# Side-chain replacements in a nanobody against a cupin type-2 domain-containing protein

The target was a cupin type-2 domain-containing protein: MKEFPKFMRSERNHINASQQNTKDIDGYYFEGNDGSQMAFWTSYADRDSKEQIHEFDEYTVCVEGEYVEIFNGVEHVLKPGEEVFVPKGTPHHGRVKAGTRTIHCFGGKRIDQ

The starting nanobody, numbered sequentially rather than by an antibody scheme, was: QLQLVESGGGLVQPGGSLRLSCEASGFTVSSNIMGWYRQAPGKQRELVAFILTDDSTFYADSVKGRFTISRDNAKNTVYLQMNSLRPEDTAIYYCAKISRLRGGPFGDYEPYWGKGTPVTVSS

Predicted structure:
């Protein structure tokens, strides 16, 4: 598929652009009853990130393109269908190619809306 | 207005100890990820230690076992106890408030920095 299905792109779940540091990313999210979150991002430009730290676990799967997660001195290159787990408190950074779609699951509140 | 004021830096011999303090105002240290970064001459600023809101602590490999981060919530202050200091620990040490992520999968954030306190370890 070229984009996430329409039901996953509800305007009510659209991540507000003011919460994004760039216009190169479009995303939607769902929140579970336990406060965990799942976000669906499309990246429109190549990007590198600065080092980040989460107070919750993160699970990521690449569904299209290429997403790279770097932590503990190792590059985890995700092609479509590949996954990575980043434990709470692990400093990590990454990069993404334009046209990449990913699903990120957080064991806590990542999106504050 | 947010403010971070570091203190406790100075000149110390190798093997010595220093305790850095960072007094915060305008926010509560217990509700934020707090950290210490350092920047040696000619090098990039690097993360040294940080403490999560649940008091979990994390350290760069270069300082594990020698440095301890802690906080005193009543004083709204973060500490870095530095033991067994080495010449390569010479740097300006910065206290930082590490904000929660915003934006897409990378959600770039800028730590809010203090002014720094210099530490020189000289043989």

All structures and binding outcomes here came from a structure prediction model, and none was measured.

## D54S

Replacing D54 in the binder's CDR2 loop with serine made predicted binding much weaker. The aspartate had formed a salt bridge with target K88, which a neutral serine cannot do, and the variant could not be placed reliably on the target. That charge pair probably helped anchor the loop. The starting design remained the incumbent.

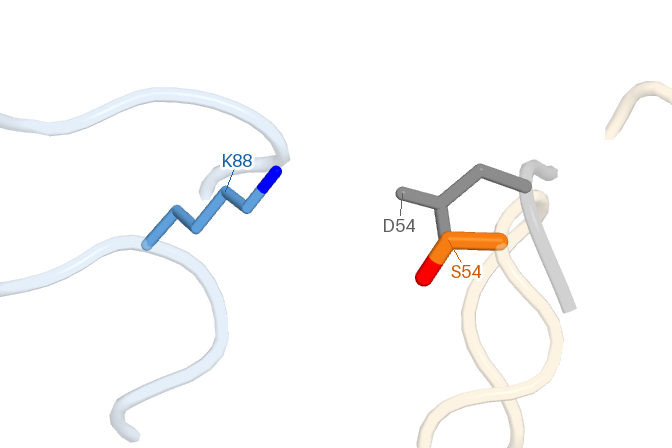
D54S beside target K88, with the old side chain in gray, the new one in orange and the target in blue. Dashes in these pictures mark polar contacts in a single prediction; only those that persist from model to model count as bonds in the text.

## T53V, F58I and P105N

Combining T53V and F58I in CDR2 with P105N in CDR3 sent computed binding sharply down. T53 had hydrogen-bonded to target E55, F58 had rested against target G89, and P105 had nestled among target I25, W41, Y67 and H104. No trustworthy pose emerged. Losing the threonine hydroxyl, the aromatic ring or the rigid proline could each have mattered.

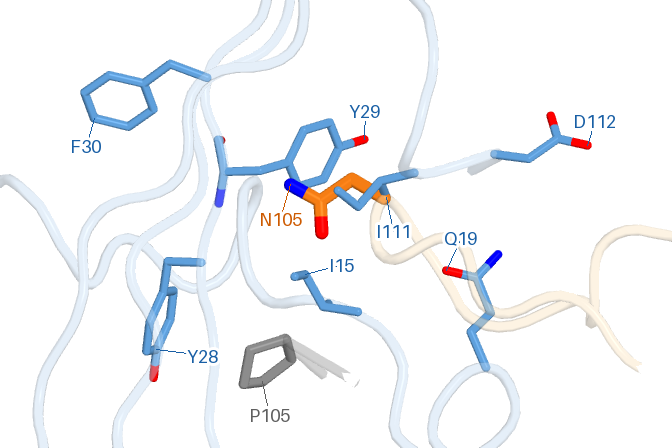
P105N, with the variant laid onto the earlier pose, near target I15, Q19, Y28 and F30.

## D54R, S56E and F58W

A variant with the CDR2 replacements D54R, S56E and F58W underperformed in silico. Arginine put a positive charge where aspartate had paired with target K88. S56 had only grazed that lysine, and tryptophan enlarged the ring that had met target G89. Charge repulsion was a plausible cause, but the pose was too uncertain to show new contacts.

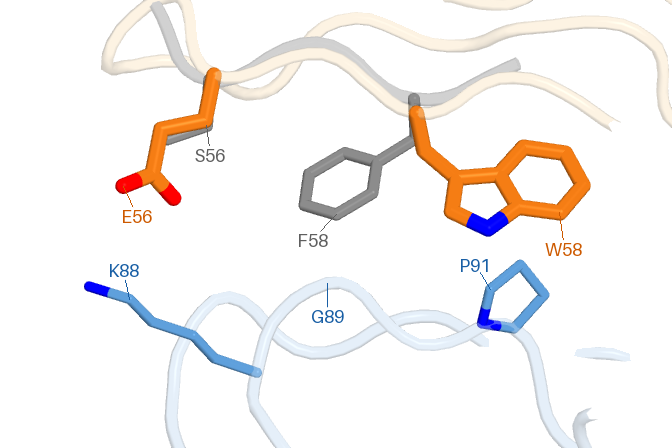
F58W and S56E with target K88, G89 and P91.

## L101N

With L101N in CDR3, the modelled interaction got stronger. Leucine had leaned on target Q52 and R110. Asparagine instead lay against target H54 and hydrogen-bonded to it, while its backbone bonded to target R110. A small amide seemed to suit these polar surroundings, even though binder F106 lost contact with target R47. This variant became the incumbent.

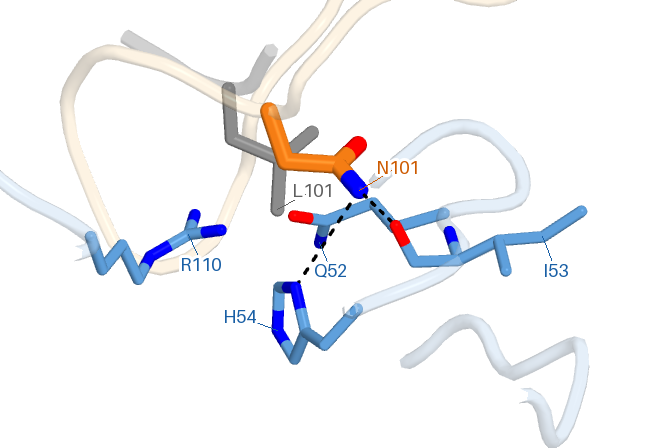
L101N among target Q52, I53, H54 and R110.

## G104K

The CDR3 replacement G104K was computed to be unfavorable. Glycine had made backbone hydrogen bonds to target Q19 and R110, whereas lysine merely brushed the latter. Its neighbors suffered too: G103 lost its bond to target Q19, and F106 came away from target Y67 and R95. The loop probably needed glycine's small size or backbone freedom to sit properly.

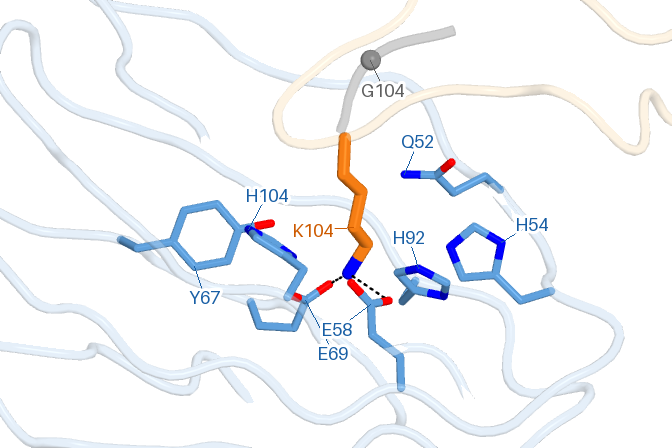
G104K, with the old binder laid onto the new pose, near target Q52, H54, E58 and Y67.

## I33N, D54E and Y109F

Predicted binding was far weaker with I33N in CDR1, D54E in CDR2 and Y109F in CDR3. I33 had packed against target I53 and E55, D54 had paired with target K88, and Y109 had only skimmed target S18 and N21. Without a dependable pose, the cause stayed open. Lost nonpolar packing at 33 and a longer acid at 54 were both candidates.

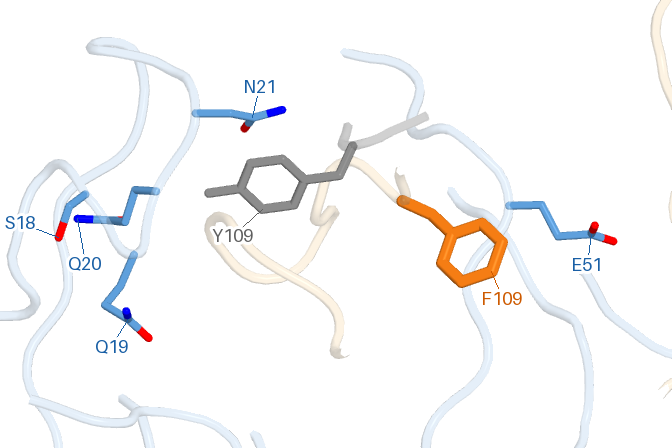
Y109F near target S18, Q19, N21 and E51.

## D54S and F106I

Pairing D54S in CDR2 with F106I in CDR3 lowered computed binding. Serine gave up the salt bridge to target K88, and binder L52 also left that lysine. Isoleucine kept much of phenylalanine's pocket, including target Y67 and V96, but lost target I25 and the backbone bond to target N21. The missing charge was a likely contributor, since D54S had already hurt alone.

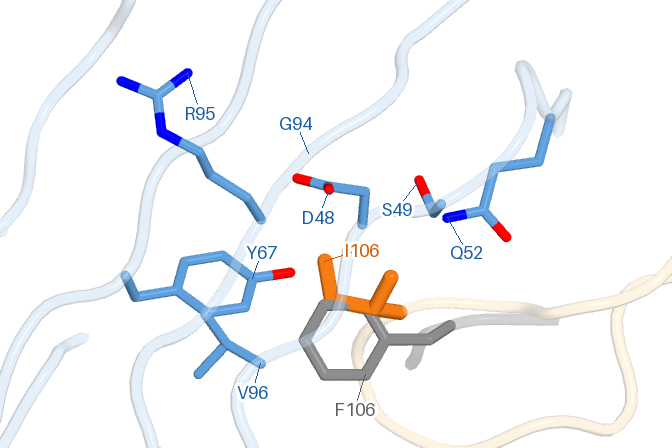
F106I among target D48, S49, Y67, G94, R95 and V96.

## F58Y, S99P and E110D

A variant carrying F58Y in CDR2 with S99P and E110D in CDR3 outperformed the incumbent in silico and took its place. Y58 still lay on target G89, and D110 kept the salt bridge to target K50. S99 had scarcely reached target I53, and proline made no lasting contact. Proline may have stiffened the loop, but the contacts did not explain the gain.

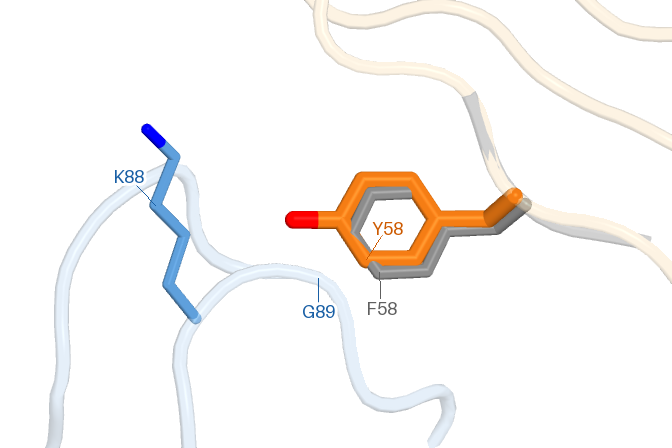
F58Y beside target K88 and G89.

## I33G, T53S and G104S

One replacement in each CDR, I33G, T53S and G104S, left the modelled interaction much weaker. Positions 33 and 53 both stopped packing against target E55, although both hydrogen-bonded to it. S104 retained the backbone bond to target R110, while Y58 moved from target G89 to P91. Hydrogen bonds may not have compensated for the lost packing, though serine could also have strained the CDR3 turn.

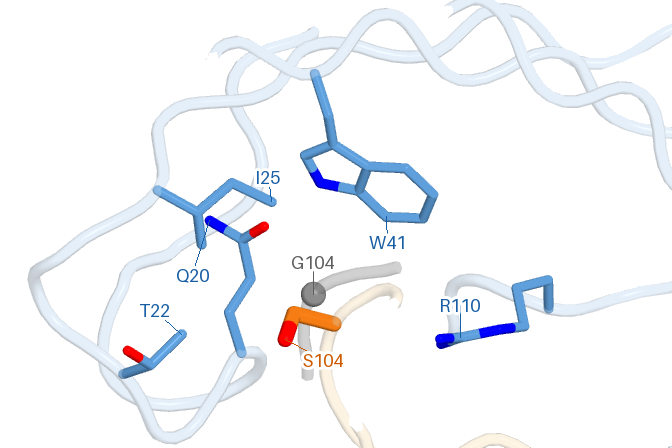
G104S near target Q20, I25, W41 and R110.

## N101I, F106L and D108L

Together, N101I, F106L and D108L in CDR3 were computed to be unfavorable. The pose shifted, and position 101 traded its hydrogen bond with target H54 for contact with target A17. L106 moved from the pocket around target Y67 and V96 toward target Q52, I53 and H54. L108, unable to form a salt bridge with target R47, settled against target W41 and V96. The more hydrophobic loop apparently found a different, poorer fit.

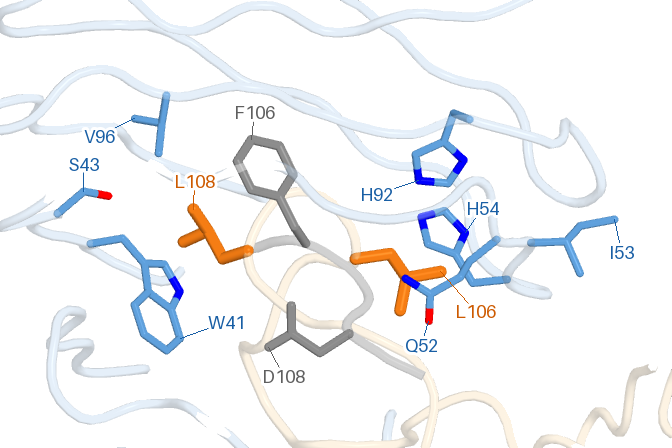
F106L and D108L with target W41, Q52, I53, H54 and V96.

## F106D

Computed binding went down with the single CDR3 replacement F106D. The ring had sat against target S49, Y67, R95 and V96, while aspartate packed only against target I25. Binder G103, G104 and P105 also lost their backbone bonds to target Q19, R110 and Q52, respectively. Burying a charge is costly, and the ring probably helped hold the neighboring backbone in place.

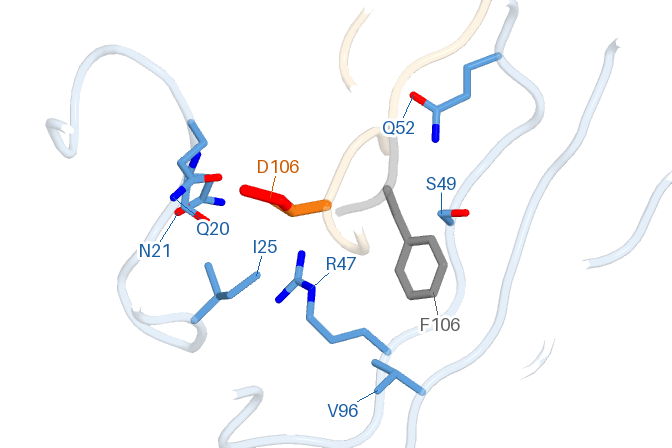
F106D near target I25, R47, S49 and V96.

## I33G, D55G and N101D

The combination of I33G in CDR1, D55G in CDR2 and N101D in CDR3 underperformed by a wide margin in silico. G33 lost most of isoleucine's contact with target E55. Position 55 had no stable partner before or after, and D101 kept the hydrogen bond to target H54. As in the earlier I33G variant, Y58 slid from target G89 to P91. That cast suspicion on I33G, although neither variant isolated it.

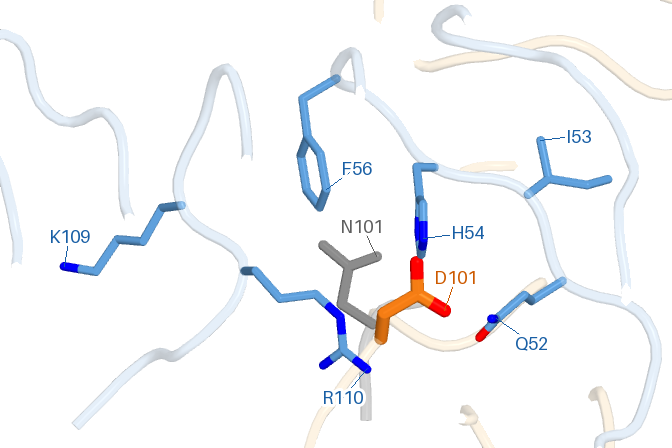
N101D among target Q52, H54, F56 and R110.

## G104L and D108N

With G104L and D108N in CDR3, predicted binding was weaker. Leucine lost glycine's backbone bond to target R110 and made only glancing contacts. Asparagine exchanged the salt bridge with target R47 for a hydrogen bond to the backbone of target K50. The result echoed G104K, suggesting little room for bulk at 104, though D108N may have contributed.

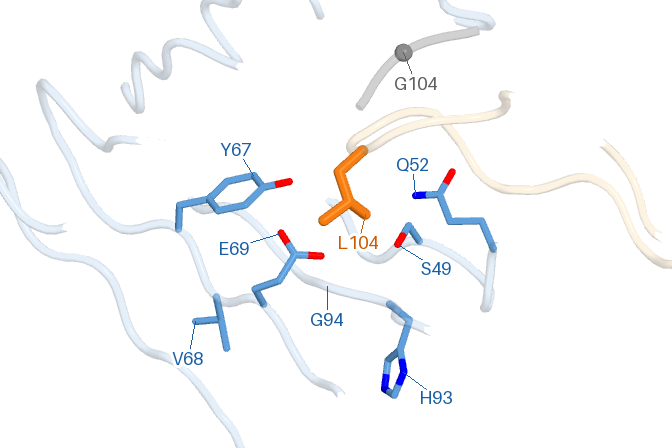
G104L, with the old binder laid onto the new pose, near target S49, Q52, Y67 and G94.

## P105A and G107S

The modelled interaction weakened when CDR3 carried P105A and G107S. Proline had touched target I25, W41, Y67 and H104, with a backbone bond to target Q52. Alanine kept only the tryptophan contact. Since S107 preserved the backbone bond to target K50, the missing proline ring seemed the likelier cause.

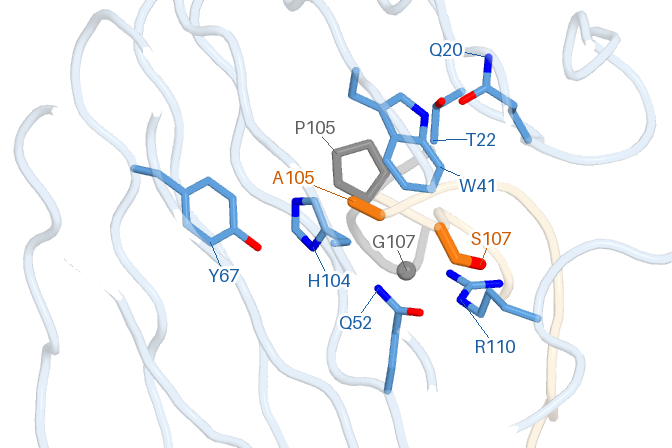
P105A and G107S with target W41, Q52, Y67 and H104.

## D55G and D108Y

Computed binding went up with D55G in CDR2 and D108Y in CDR3, making this variant the incumbent. Position 55 still had no consistent contact. Y108 stayed against target N21 but gave up the salt bridge to target R47, while binder R102 gained packing and a salt bridge with target D112. The benefit may therefore have been indirect, and neither replacement could be credited alone.

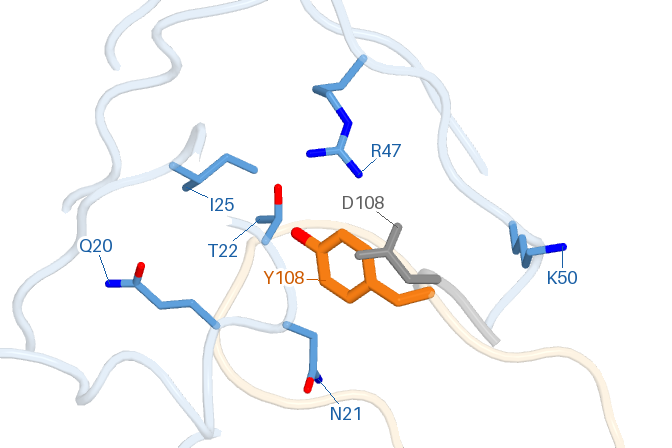
D108Y near target N21, I25, R47 and K50.

## F106D alongside G55 and Y108

On the updated incumbent, F106D in CDR3 was computed to be strongly unfavorable. Phenylalanine had filled a site lined by target R47, S49, Y67, G94, R95 and V96. Aspartate turned instead to target Q20, N21 and I25 and formed a salt bridge with target R110. Meanwhile, binder R102 lost target D112, and G104 lost its bond to target R110. A new charge pair was apparently a poor trade for a filled pocket.

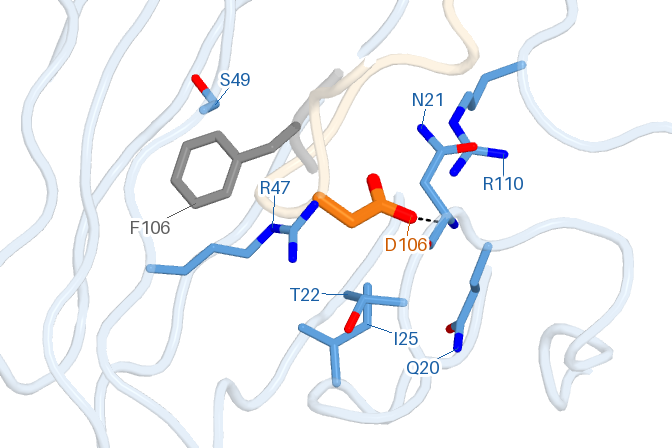
F106D with target Q20, N21, I25, R47 and R110.

## P105D and F106Y

The adjacent CDR3 replacements P105D and F106Y made predicted binding far weaker. The pose changed: D105 left target I25 and W41 for a backbone bond with target S18, and Y106 left the pocket for target S18, Q19 and Q20. Binder G104 and G107 lost their backbone bonds too. A charge at proline's largely nonpolar site could have displaced the loop, so tyrosine's own effect remained unclear.

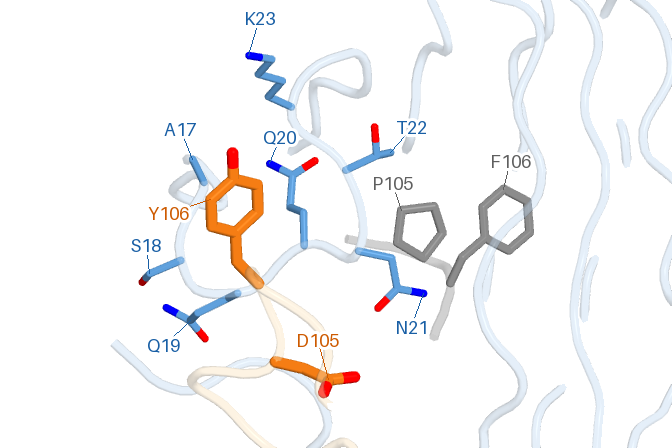
F106Y and P105D, with the old binder laid onto the new pose, near target S18, Q19, Q20 and N21.

## R102S and P105W

A variant with R102S and P105W in CDR3 underperformed in silico. Serine swapped arginine's salt bridge to target D112 for a hydrogen bond to target Q52. Tryptophan kept target I25 and W41 and added target Y67, V96 and H104, but backbone bonds from binder positions 101, 105 and 107 disappeared. The extra packing seemingly failed to offset those polar losses.

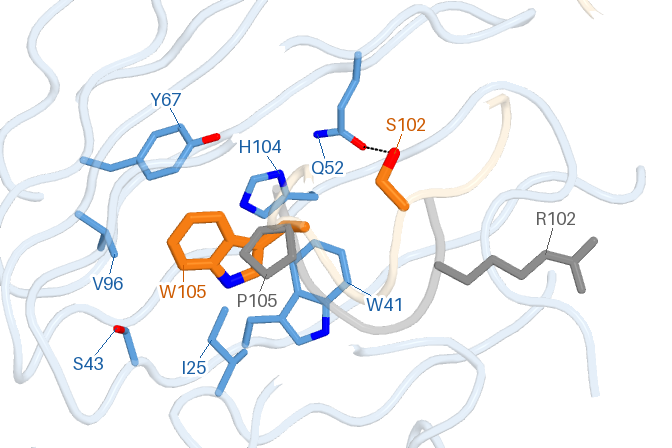
P105W and R102S with target I25, W41, Q52, Y67 and H104.

## The final design: D55G, F58Y, S99P, L101N, D108Y and E110D

The best design was the last incumbent, which far outperformed the start in silico and had a confidently predicted interface: QLQLVESGGGLVQPGGSLRLSCEASGFTVSSNIMGWYRQAPGKQRELVAFILTDGSTYYADSVKGRFTISRDNAKNTVYLQMNSLRPEDTAIYYCAKIPRNRGGPFGYYDPYWGKGTPVTVSS

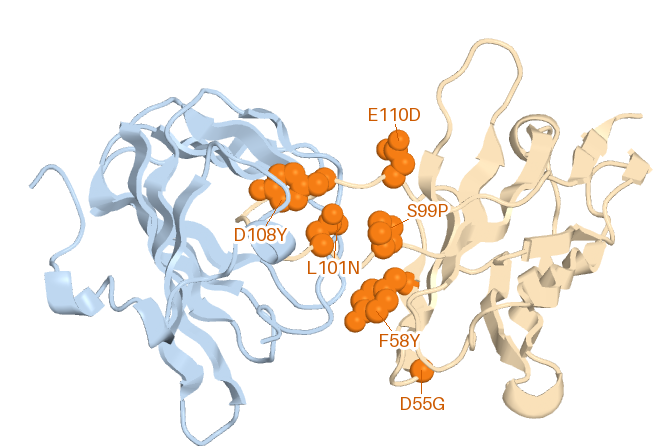
The final complex, with the target in pale blue, the binder in pale orange and side chains that differ from the start as orange spheres.

## What this target wants from a binder

The predictions favored a CDR3 tip with glycine at 104, proline at 105 and phenylalanine at 106. The proline lay against target I25 and W41, and the phenyl ring filled the pocket around target Y67 and V96. Around them, G103, G104 and G107 made backbone bonds to target Q19, R110 and K50, respectively. Asparagine was preferred to leucine at 101, and the best design flanked the tip with complementary charges: R102 for target D112, and an acid at 110 for target K50.

Outside CDR3, the predictions favored aspartate at 54, facing target K88. They also appeared to favor I33 and T53 packed against target E55, though that evidence came from combined replacements. Aromatic residues at 50 and 58 covered the patch around target G89.

The clearest things to avoid were removing the charge at 54, adding bulk at 104 and putting an acid at 106. Every variant that replaced I33 or P105 also had weaker predicted binding, always in company with other changes. Positions 55, 58, 99 and 108 accepted some change when the CDR2 salt bridge and the CDR3 tip stayed in place.